Designing a nanobody against a MarR family regulator

The target, a MarR family transcriptional regulator from Aurantimonadaceae: MIRAATALGRITSRVHKREQGLTSPEFAVLLALGGESAKLTSSDIVELTAMDKTKVSRAVAALDQRGWVMRERATSDRRFEYLTLTEAGGVALGHLMPKIFEAETAVLKGLSEEERNGLEAGLTGLDRAISH

The starting binder, a nanobody of 117 residues: QVQLVESGGGLVQAGDSLRLSCAASGRTFGIYTLGWFRQAPGKERERVASIDWLGSITDYADSVKGRFTISRDNAKRTLYLQMNTLKPEDTAVYYCAAALFALWLYWGQGTQVTVSS

Modelled complex:
């Protein structure tokens, strides 16, 4: 199980690394910001990505340096920052996601319909079991 | 982790239009590829349409091309299916679904669409 999950993760990471030079933490932060359509705190990103706070902080800094993430501090509490995608960040993610989907689809072509249906049912069941 | 609820189904006449909605709950709605599936009595479930994370890439079953339009509004966490020029053959339970890694992992309970001649 772990070997197969790691191999699938490498297919996705190879795409975002090749296309945009993103590390996996940077891609995860970019995806979280793109998916919510709203501004997020660093704590929201830690929760969404299940990454430790140091990895999130470093990834945010790298994306900020690219000009893909914008920081906004709360005026009442400087310890809290809101993060959003910039237009450039949204464009970059929009180029990347179709290529990731294409790579994922190419892997699944190697499965029979029965194997694909079993995988879908199994992963749905596992996600439900883990969420309790 | 994601809950999907369809609405907008009903009984209509052939040639009519109908718009289905799918409301999603969960924090990561925007990272899913979304789709509409349908199942008529005694038949296998089939994919009707899908739309990628950004709404820029759509795909349709041949039987609905030119008549149905899929769209999404990530801010409202809602998926839509505009169904025009409905035919009796479109009668089915319609399901909203969400995919990760091109696998359809989350499903709504379905909404009935009935098209009378």
């Amino acid at each position: 199980m772990i070997r197969a999950a790691t191999a699938l993760g490498r297919i996705t990471s190879r795409v975002h690394k090749r296309e945009q030079g993103l590390t996996s933490p940077e891609f995860a932060v970019l995806l979280a910001l793109g998916g919510e359509s709203a501004k997020l705190t660093s704590s929201d990103i830690v929760e969404l990505t299940a990454m430790d706070k140091t990895k999130v902080s470093r990834a945010v800094a790298a994306l900020d340096q690219r000009g893909w993430v914008m920081r906004e501090r709360a005026t009442s509490d400087r310890r809290f920052e809101y993060l959003t995608l910039t237009e450039a960040g949204g464009v970059a993610l929009g180029h990347l996601m179709p290529k990731i989907f294409e790579a994922e689809t190419a892997v699944l072509k190697g499965l029979s319909e029965e194997e694909r249906n079993g995988l879908e049912a199994g992963l749905t069941g596992l996600d439900r079991a883990i969420s309790h | 982790q994601v809950q999907l609820v369809e609405s907008g189904g009903g009984l209509v006449q052939a040639g009519d239009s109908l718009r289905l909605s799918c409301a999603a709950s969960g924090r990561t709605f925007g990272i899913y590829t979304l789709g509409w599936f349908r199942q008529a009595p005694g038949k296998e479930r089939e994919r009707v349409a899908s739309i990628d994370w950004l709404g820029s890439i759509t795909d349709y079953a041949d039987s609905v091309k030119g008549r149905f339009t899929i769209s999404r509004d990530n801010a409202k966490r809602t998926l839509y299916l505009q169904m025009n020029t409905l035919k009796p053959e479109d009668t089915a339970v319609y399901y909203c679904a969400a995919a990760l890694f091109a696998l359809w992992l989350y499903w709504g309970q379905g909404t009935q669409v009935t098209v009378s001649s």

The site is mostly helical, taking in target residues around L8 to T12, A28 to G35 and L93 to S131, with nearby loops. It mixes nonpolar side chains with acidic ones such as E104, E120 and D127. Numbering runs sequentially along each chain, without an antibody scheme. Both chains have an F101, so watch which is meant.

Every structure and binding effect here comes from computation, not measurement. Each trial makes substitutions in the parent, the best binder so far, and is compared with it.

1. Is it true that Y32L, T33L, A102M and L105I together would leave binding unaffected? No, predicted binding rises sharply, and this variant becomes the parent. In CDR1, Y32 has no steady contact, whereas L32 lies against target L31, M97 and F101. L33 settles against target F101, which T33 only grazes. In CDR3, M102 trades target T105 for E104, adding a backbone hydrogen bond there, and I105 moves from target E120 to the nonpolar L123. Nearby, binder F29 and D52 gain contacts while R27, I31 and L54 lose some. Better coverage of nonpolar surface probably explains the gain, though this trial cannot divide the credit.

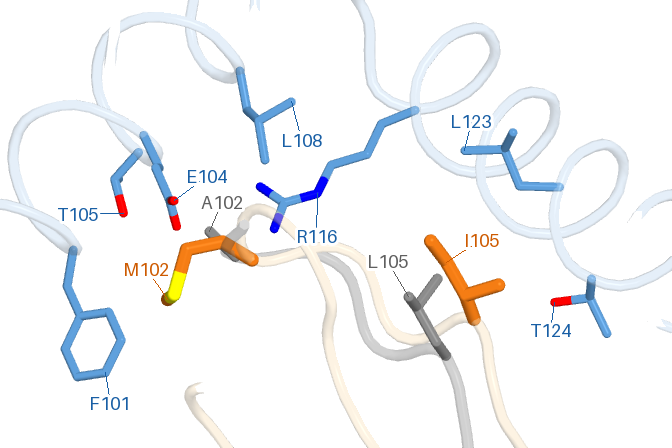
A102M and L105I near target F101, E104, L123 and T124, with old side chains gray, new ones orange and target residues blue. Each close-up shows one of several predicted models, with close polar atoms joined by dashes; a bond that most other predictions lack is treated as absent in the text.

2. Does L103K weaken or strengthen the grip on the target? It greatly weakens the predicted grip, and the parent stays. Binder L103, in CDR3, nestles against target L108, L119 and E120. With lysine, the complex cannot be modelled reliably. Although target E120 offers an opposite charge, the likely problem is the cost of burying a charged group beside leucines.

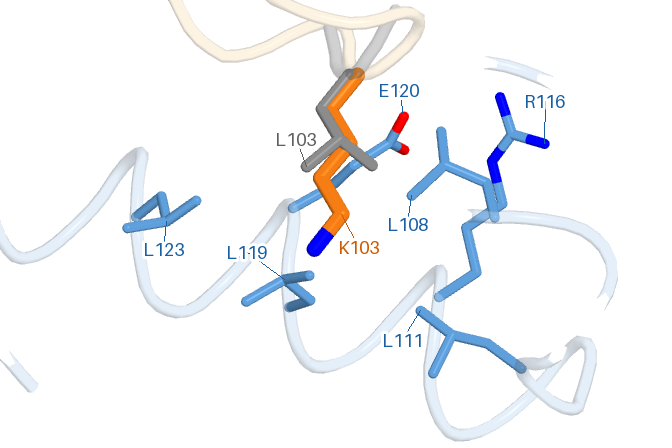
L103K, laid onto the parent's pose, among target L108, L119, E120 and L123.

3. With budget only for improved binders, does the combination R27G, F29Y, F101M and Y106F qualify? It doesn't; predicted binding falls steeply. Binder F101, in CDR3, reaches target L8, I11, E104, V107 and L108, but methionine keeps only L8 and E104. In CDR1, Y29 holds target L31 and lets go of A28 and T49. Binder position 27 stays marginal, and 106 still meets target D127. The thinner contacts at 29 and 101 are the likeliest causes.

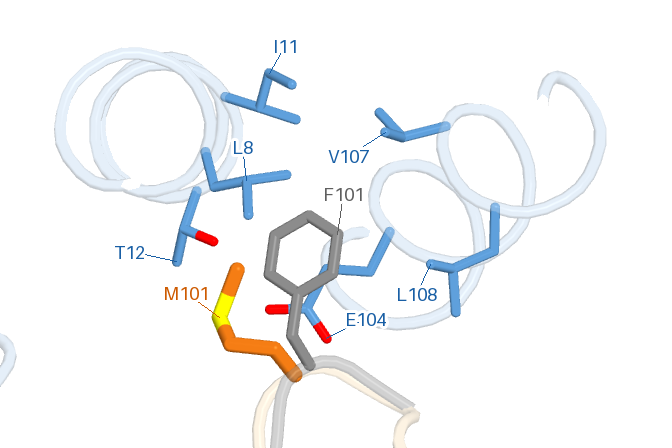
F101M beside target L8, I11, E104, V107 and L108.

4. Where does L32Y with L100G, M102G and I105L belong: stronger binder, weaker binder or no change? Much weaker, by prediction. Binder Y32 keeps target M97 but exchanges L31 and F101 for E104. G102 retains a backbone hydrogen bond to target E104, with no side chain left to cover target F101. L105 returns from target L123 to E120, and binder position 100 has no steady contact either way. Undoing much of the parent's nonpolar coverage probably accounts for the loss.

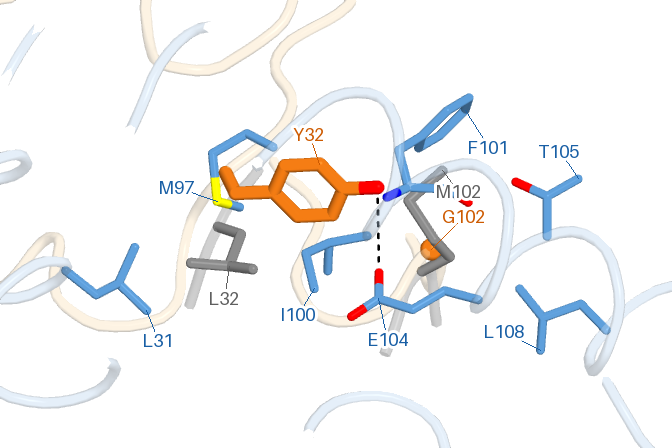
M102G and L32Y with target L31, M97, F101 and E104.

5. Would L32Y, W53T, M102G and I105L leave binding as it is? No, predicted binding drops a long way, and no trustworthy pose emerges. In the parent, W53 of CDR2 hydrogen-bonds to the backbone of target L31, while binder L32 and M102 both touch target F101 and I105 touches target L123. The other substitutions also appear in trial 4, so the effect of W53T cannot be separated.

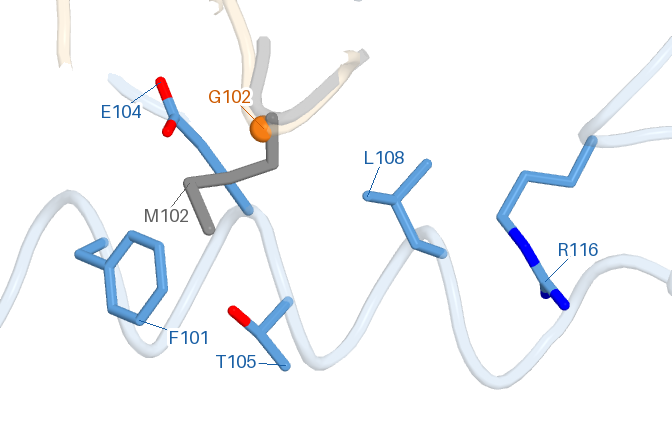
M102G near target F101, E104, T105 and L108.

6. Does F101Q in the binder tighten or loosen its hold? It loosens the predicted hold, and the parent stands. Glutamine still meets target L8 and E104 but misses I11, V107 and L108; binder L54 also loses target G34. This single substitution suggests that a broad nonpolar ring fills the hollow between these target helices better than a slim, polar side chain.

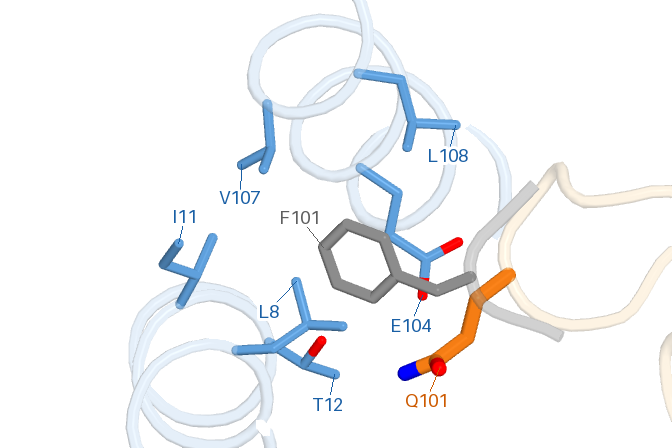
F101Q facing target L8, I11, E104, V107 and L108.

7. If only better binders are worth making, does L54I make the cut? It does; predicted binding goes up, and I54 is carried into the new parent. Both residues at this CDR2 position touch target G34, L93 and M97. The difference lies in the neighbors: binder D52 gains target M97, and binder I57 gains target M97 and F101. Isoleucine branches closer to the backbone, which may seat the loop more snugly.

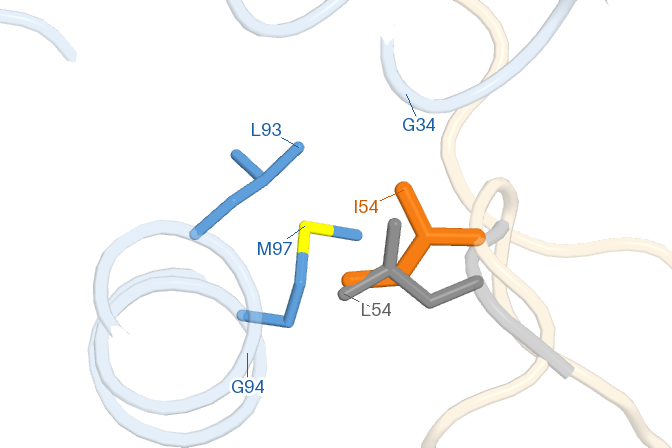
L54I against target G34, L93, G94 and M97.

8. Stronger, weaker or unchanged: which bin takes L32V, I54T, I57L and F101M? Far weaker, as modelled. The shorter V32 misses target L31, T54 has no steady partner, and L57 keeps target F101 but loses M97 and P98. Binder M101 again gives up target I11, V107 and L108. A new hydrogen bond from binder Q1 to target S131 evidently does not offset so much lost nonpolar contact.

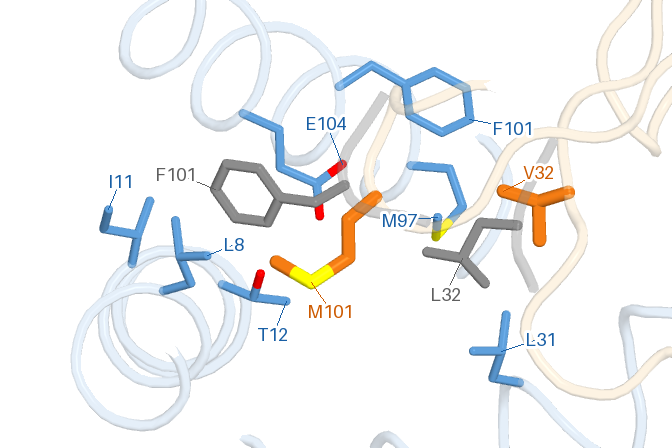
F101M and L32V with target L8, I11, L31, M97 and F101.

9. Is binding indifferent to M102A? No, it is predicted to drop, so methionine stays. Alanine preserves the backbone hydrogen bond to target E104 but loses the side-chain contacts with target F101 and E104. Next door, binder F101 slips off target L108. The long methionine side chain therefore seems to contribute in its own right, and may also steady its neighbor.

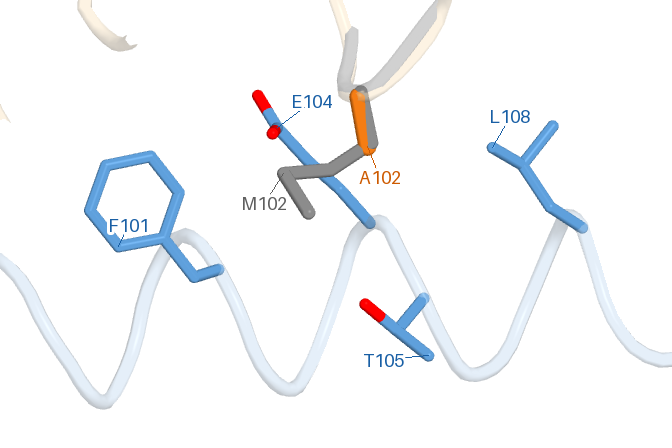
M102A beside target F101, E104, T105 and L108.

10. Do F29Y, L33F, M102V and W104Y strengthen or weaken the grip? They weaken it greatly in the prediction. Binder Y29 loses target L31, A32 and L48. F33 still touches target F101, but binder L32, D52 and I57 all lose that ring. V102 keeps its contacts and adds target L108, while Y104 keeps the backbone hydrogen bond to target E120. The bulkier F33 may crowd its neighbors away, though no variant tests it alone.

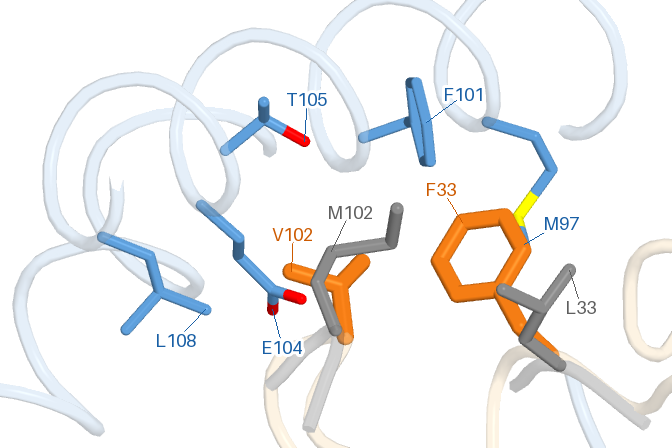
M102V and L33F around target M97, F101, E104 and L108.

11. On a budget reserved for gains in binding, does L33N qualify? It doesn't; computed binding goes far down. Binder L33 rests on target F101, which asparagine hardly reaches. The pose shifts, and binder F29 leaves target A28, L31 and A32. Binder W53 picks up target M97 and F101, and framework R77 forms a salt bridge with target E36, without rescuing the design. Leucine's modest nonpolar contact apparently helps hold CDR1 in place.

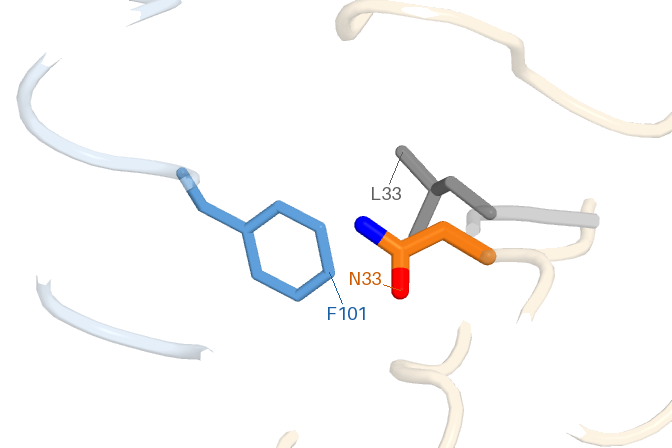
L33N next to target F101.

12. How should W53F, F101M, W104H and Y106R be sorted: stronger, weaker or no change? Much weaker by prediction, with no dependable pose. In the parent, binder W53 hydrogen-bonds to the backbone of target L31 and lies over G35, W104 bonds through its backbone to target E120, and Y106 leans on target D127. Phenylalanine lacks tryptophan's ring NH, and methionine at binder position 101 covers less in earlier trials. Either could matter, but the cause is unresolved.

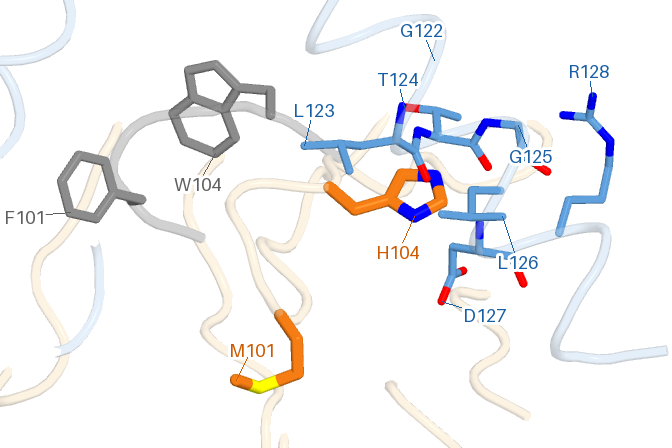
F101M and W104H, laid onto the parent's pose, with target residues G122 to R128.

13. Is it true that L32H would make no difference to binding? No, predicted binding falls. Histidine keeps target F101 and gains a hydrogen bond to target E104, but loses L31 and M97. Binder D52 and I57 lose target M97 too. The new polar bond seems a poor trade for leucine's fit, consistent with tyrosine and valine also covering less of this patch.

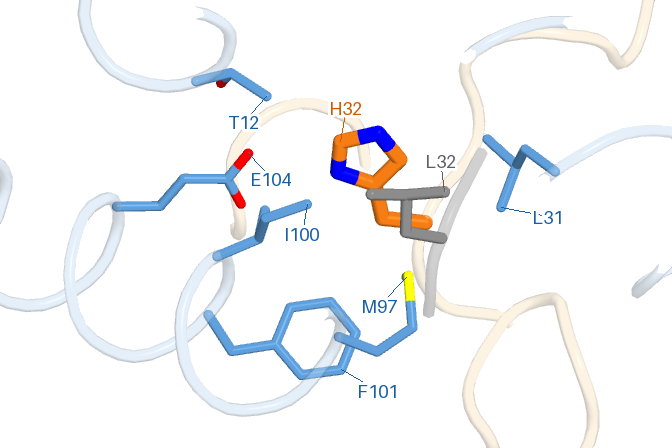
L32H among target L31, M97, F101 and E104.

14. Is the grip firmer or looser with R27K, L32Y, F101L and Y106W? Much looser, the prediction says, and the pose shifts. Binder Y32 has no steady contact, L101 keeps only target E104, and F29 leaves target A28, L31 and A32. K27 remains peripheral, while W106 adds a hydrogen bond to target D127. The losses at binder positions 32 and 101 probably outweigh that gain at the edge.

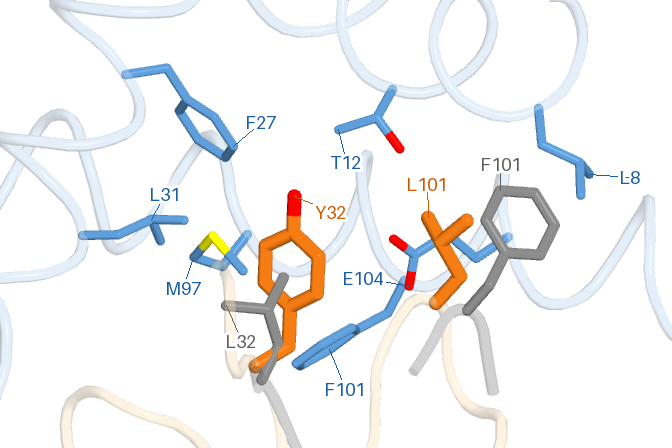
F101L and L32Y with target L8, L31, M97, F101 and E104.

15. If funds cover only improvements, is W53T with I54G, M102A and I105L eligible? It isn't; expected binding declines steeply. Binder T53 touches target L31 but lacks the hydrogen bond, G54 abandons target L93 and M97, and A102 only brushes the surface. L105 keeps target L123 and its backbone bond to T124, and adds E120. M102A is already unfavorable alone, and stripping CDR2 of its large side chains probably deepens the loss.

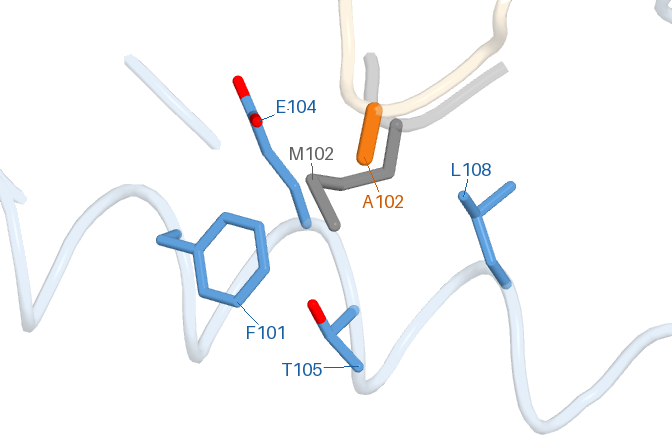
M102A near target F101, E104, T105 and L108.

16. Do S56D, F101Y, I105Y and Y106F give a stronger binder, a weaker one or no change? A far weaker one is predicted, and its placement is uncertain. In the parent, binder S56 skims target G94 and M97, I105 sits against target L123, and Y106 meets target D127. Binder Y101 would bring a hydroxyl into a largely nonpolar hollow, and Y105 would need more room, but without a reliable structure these remain guesses.

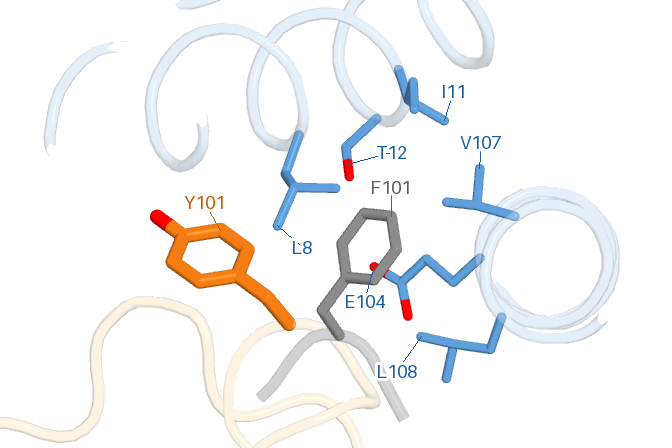
F101Y, laid onto the parent's pose, facing target L8, I11, V107 and L108.

17. Would binding be unaffected by L32Y, W53T, F101I and M102G? No, it is predicted to fall sharply, and no convincing complex forms in the model. The substitutions replace the binder residues that cover target L31, G35, M97 and F101, along with the ring reaching target L8, I11, V107 and L108. Disturbing all three CDRs at once is a plausible cause, with no single substitution to blame.

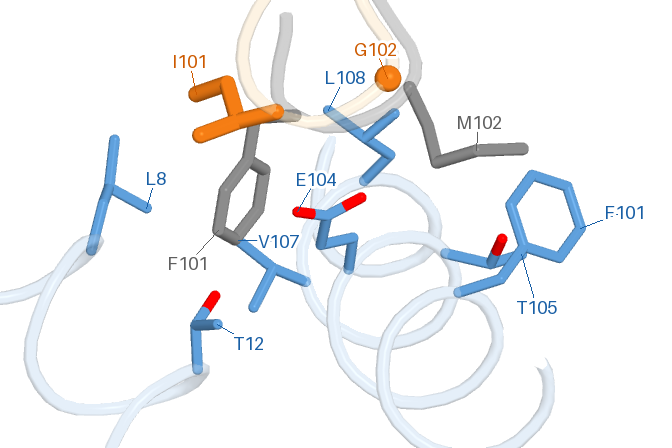
F101I and M102G with target L8, F101, E104, V107 and L108.

The best design overall comes from trial 7 and carries Y32L, T33L, L54I, A102M and L105I. Its predicted binding is far better than that of the start, and its interface is modelled with confidence.

The final sequence: QVQLVESGGGLVQAGDSLRLSCAASGRTFGILLLGWFRQAPGKERERVASIDWIGSITDYADSVKGRFTISRDNAKRTLYLQMNTLKPEDTAVYYCAAALFMLWIYWGQGTQVTVSS

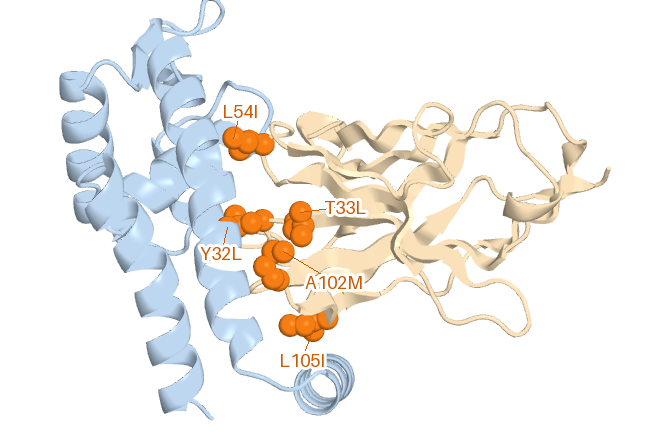
The final complex, with the target pale blue, the binder pale orange and side chains that differ from the start as orange spheres.

What does this target want from a binder? The predictions favor close-fitting nonpolar side chains. Around target L31, M97 and F101, they favor binder L32, L33 and M102, with I54 reaching target G34, L93 and M97. In CDR3, they favor phenylalanine at 101 for target L8, I11, V107 and L108, and leucine at 103 for target L108 and L119. Single substitutions support each of these choices.

Binder F29, W53, I57 and I105 also carry the modelled interface, but they change only in combinations, so their individual value is less certain. Backbone hydrogen bonds from binder positions 102, 104 and 105 tie CDR3 to target E104, E120 and T124.

The predictions argue against polar or charged replacements at binder positions 32, 33, 101 and 103, and against trimming M102 to alanine. Even beside the target's acidic residues, they do not favor giving up nonpolar contact for a new hydrogen bond or an opposite charge.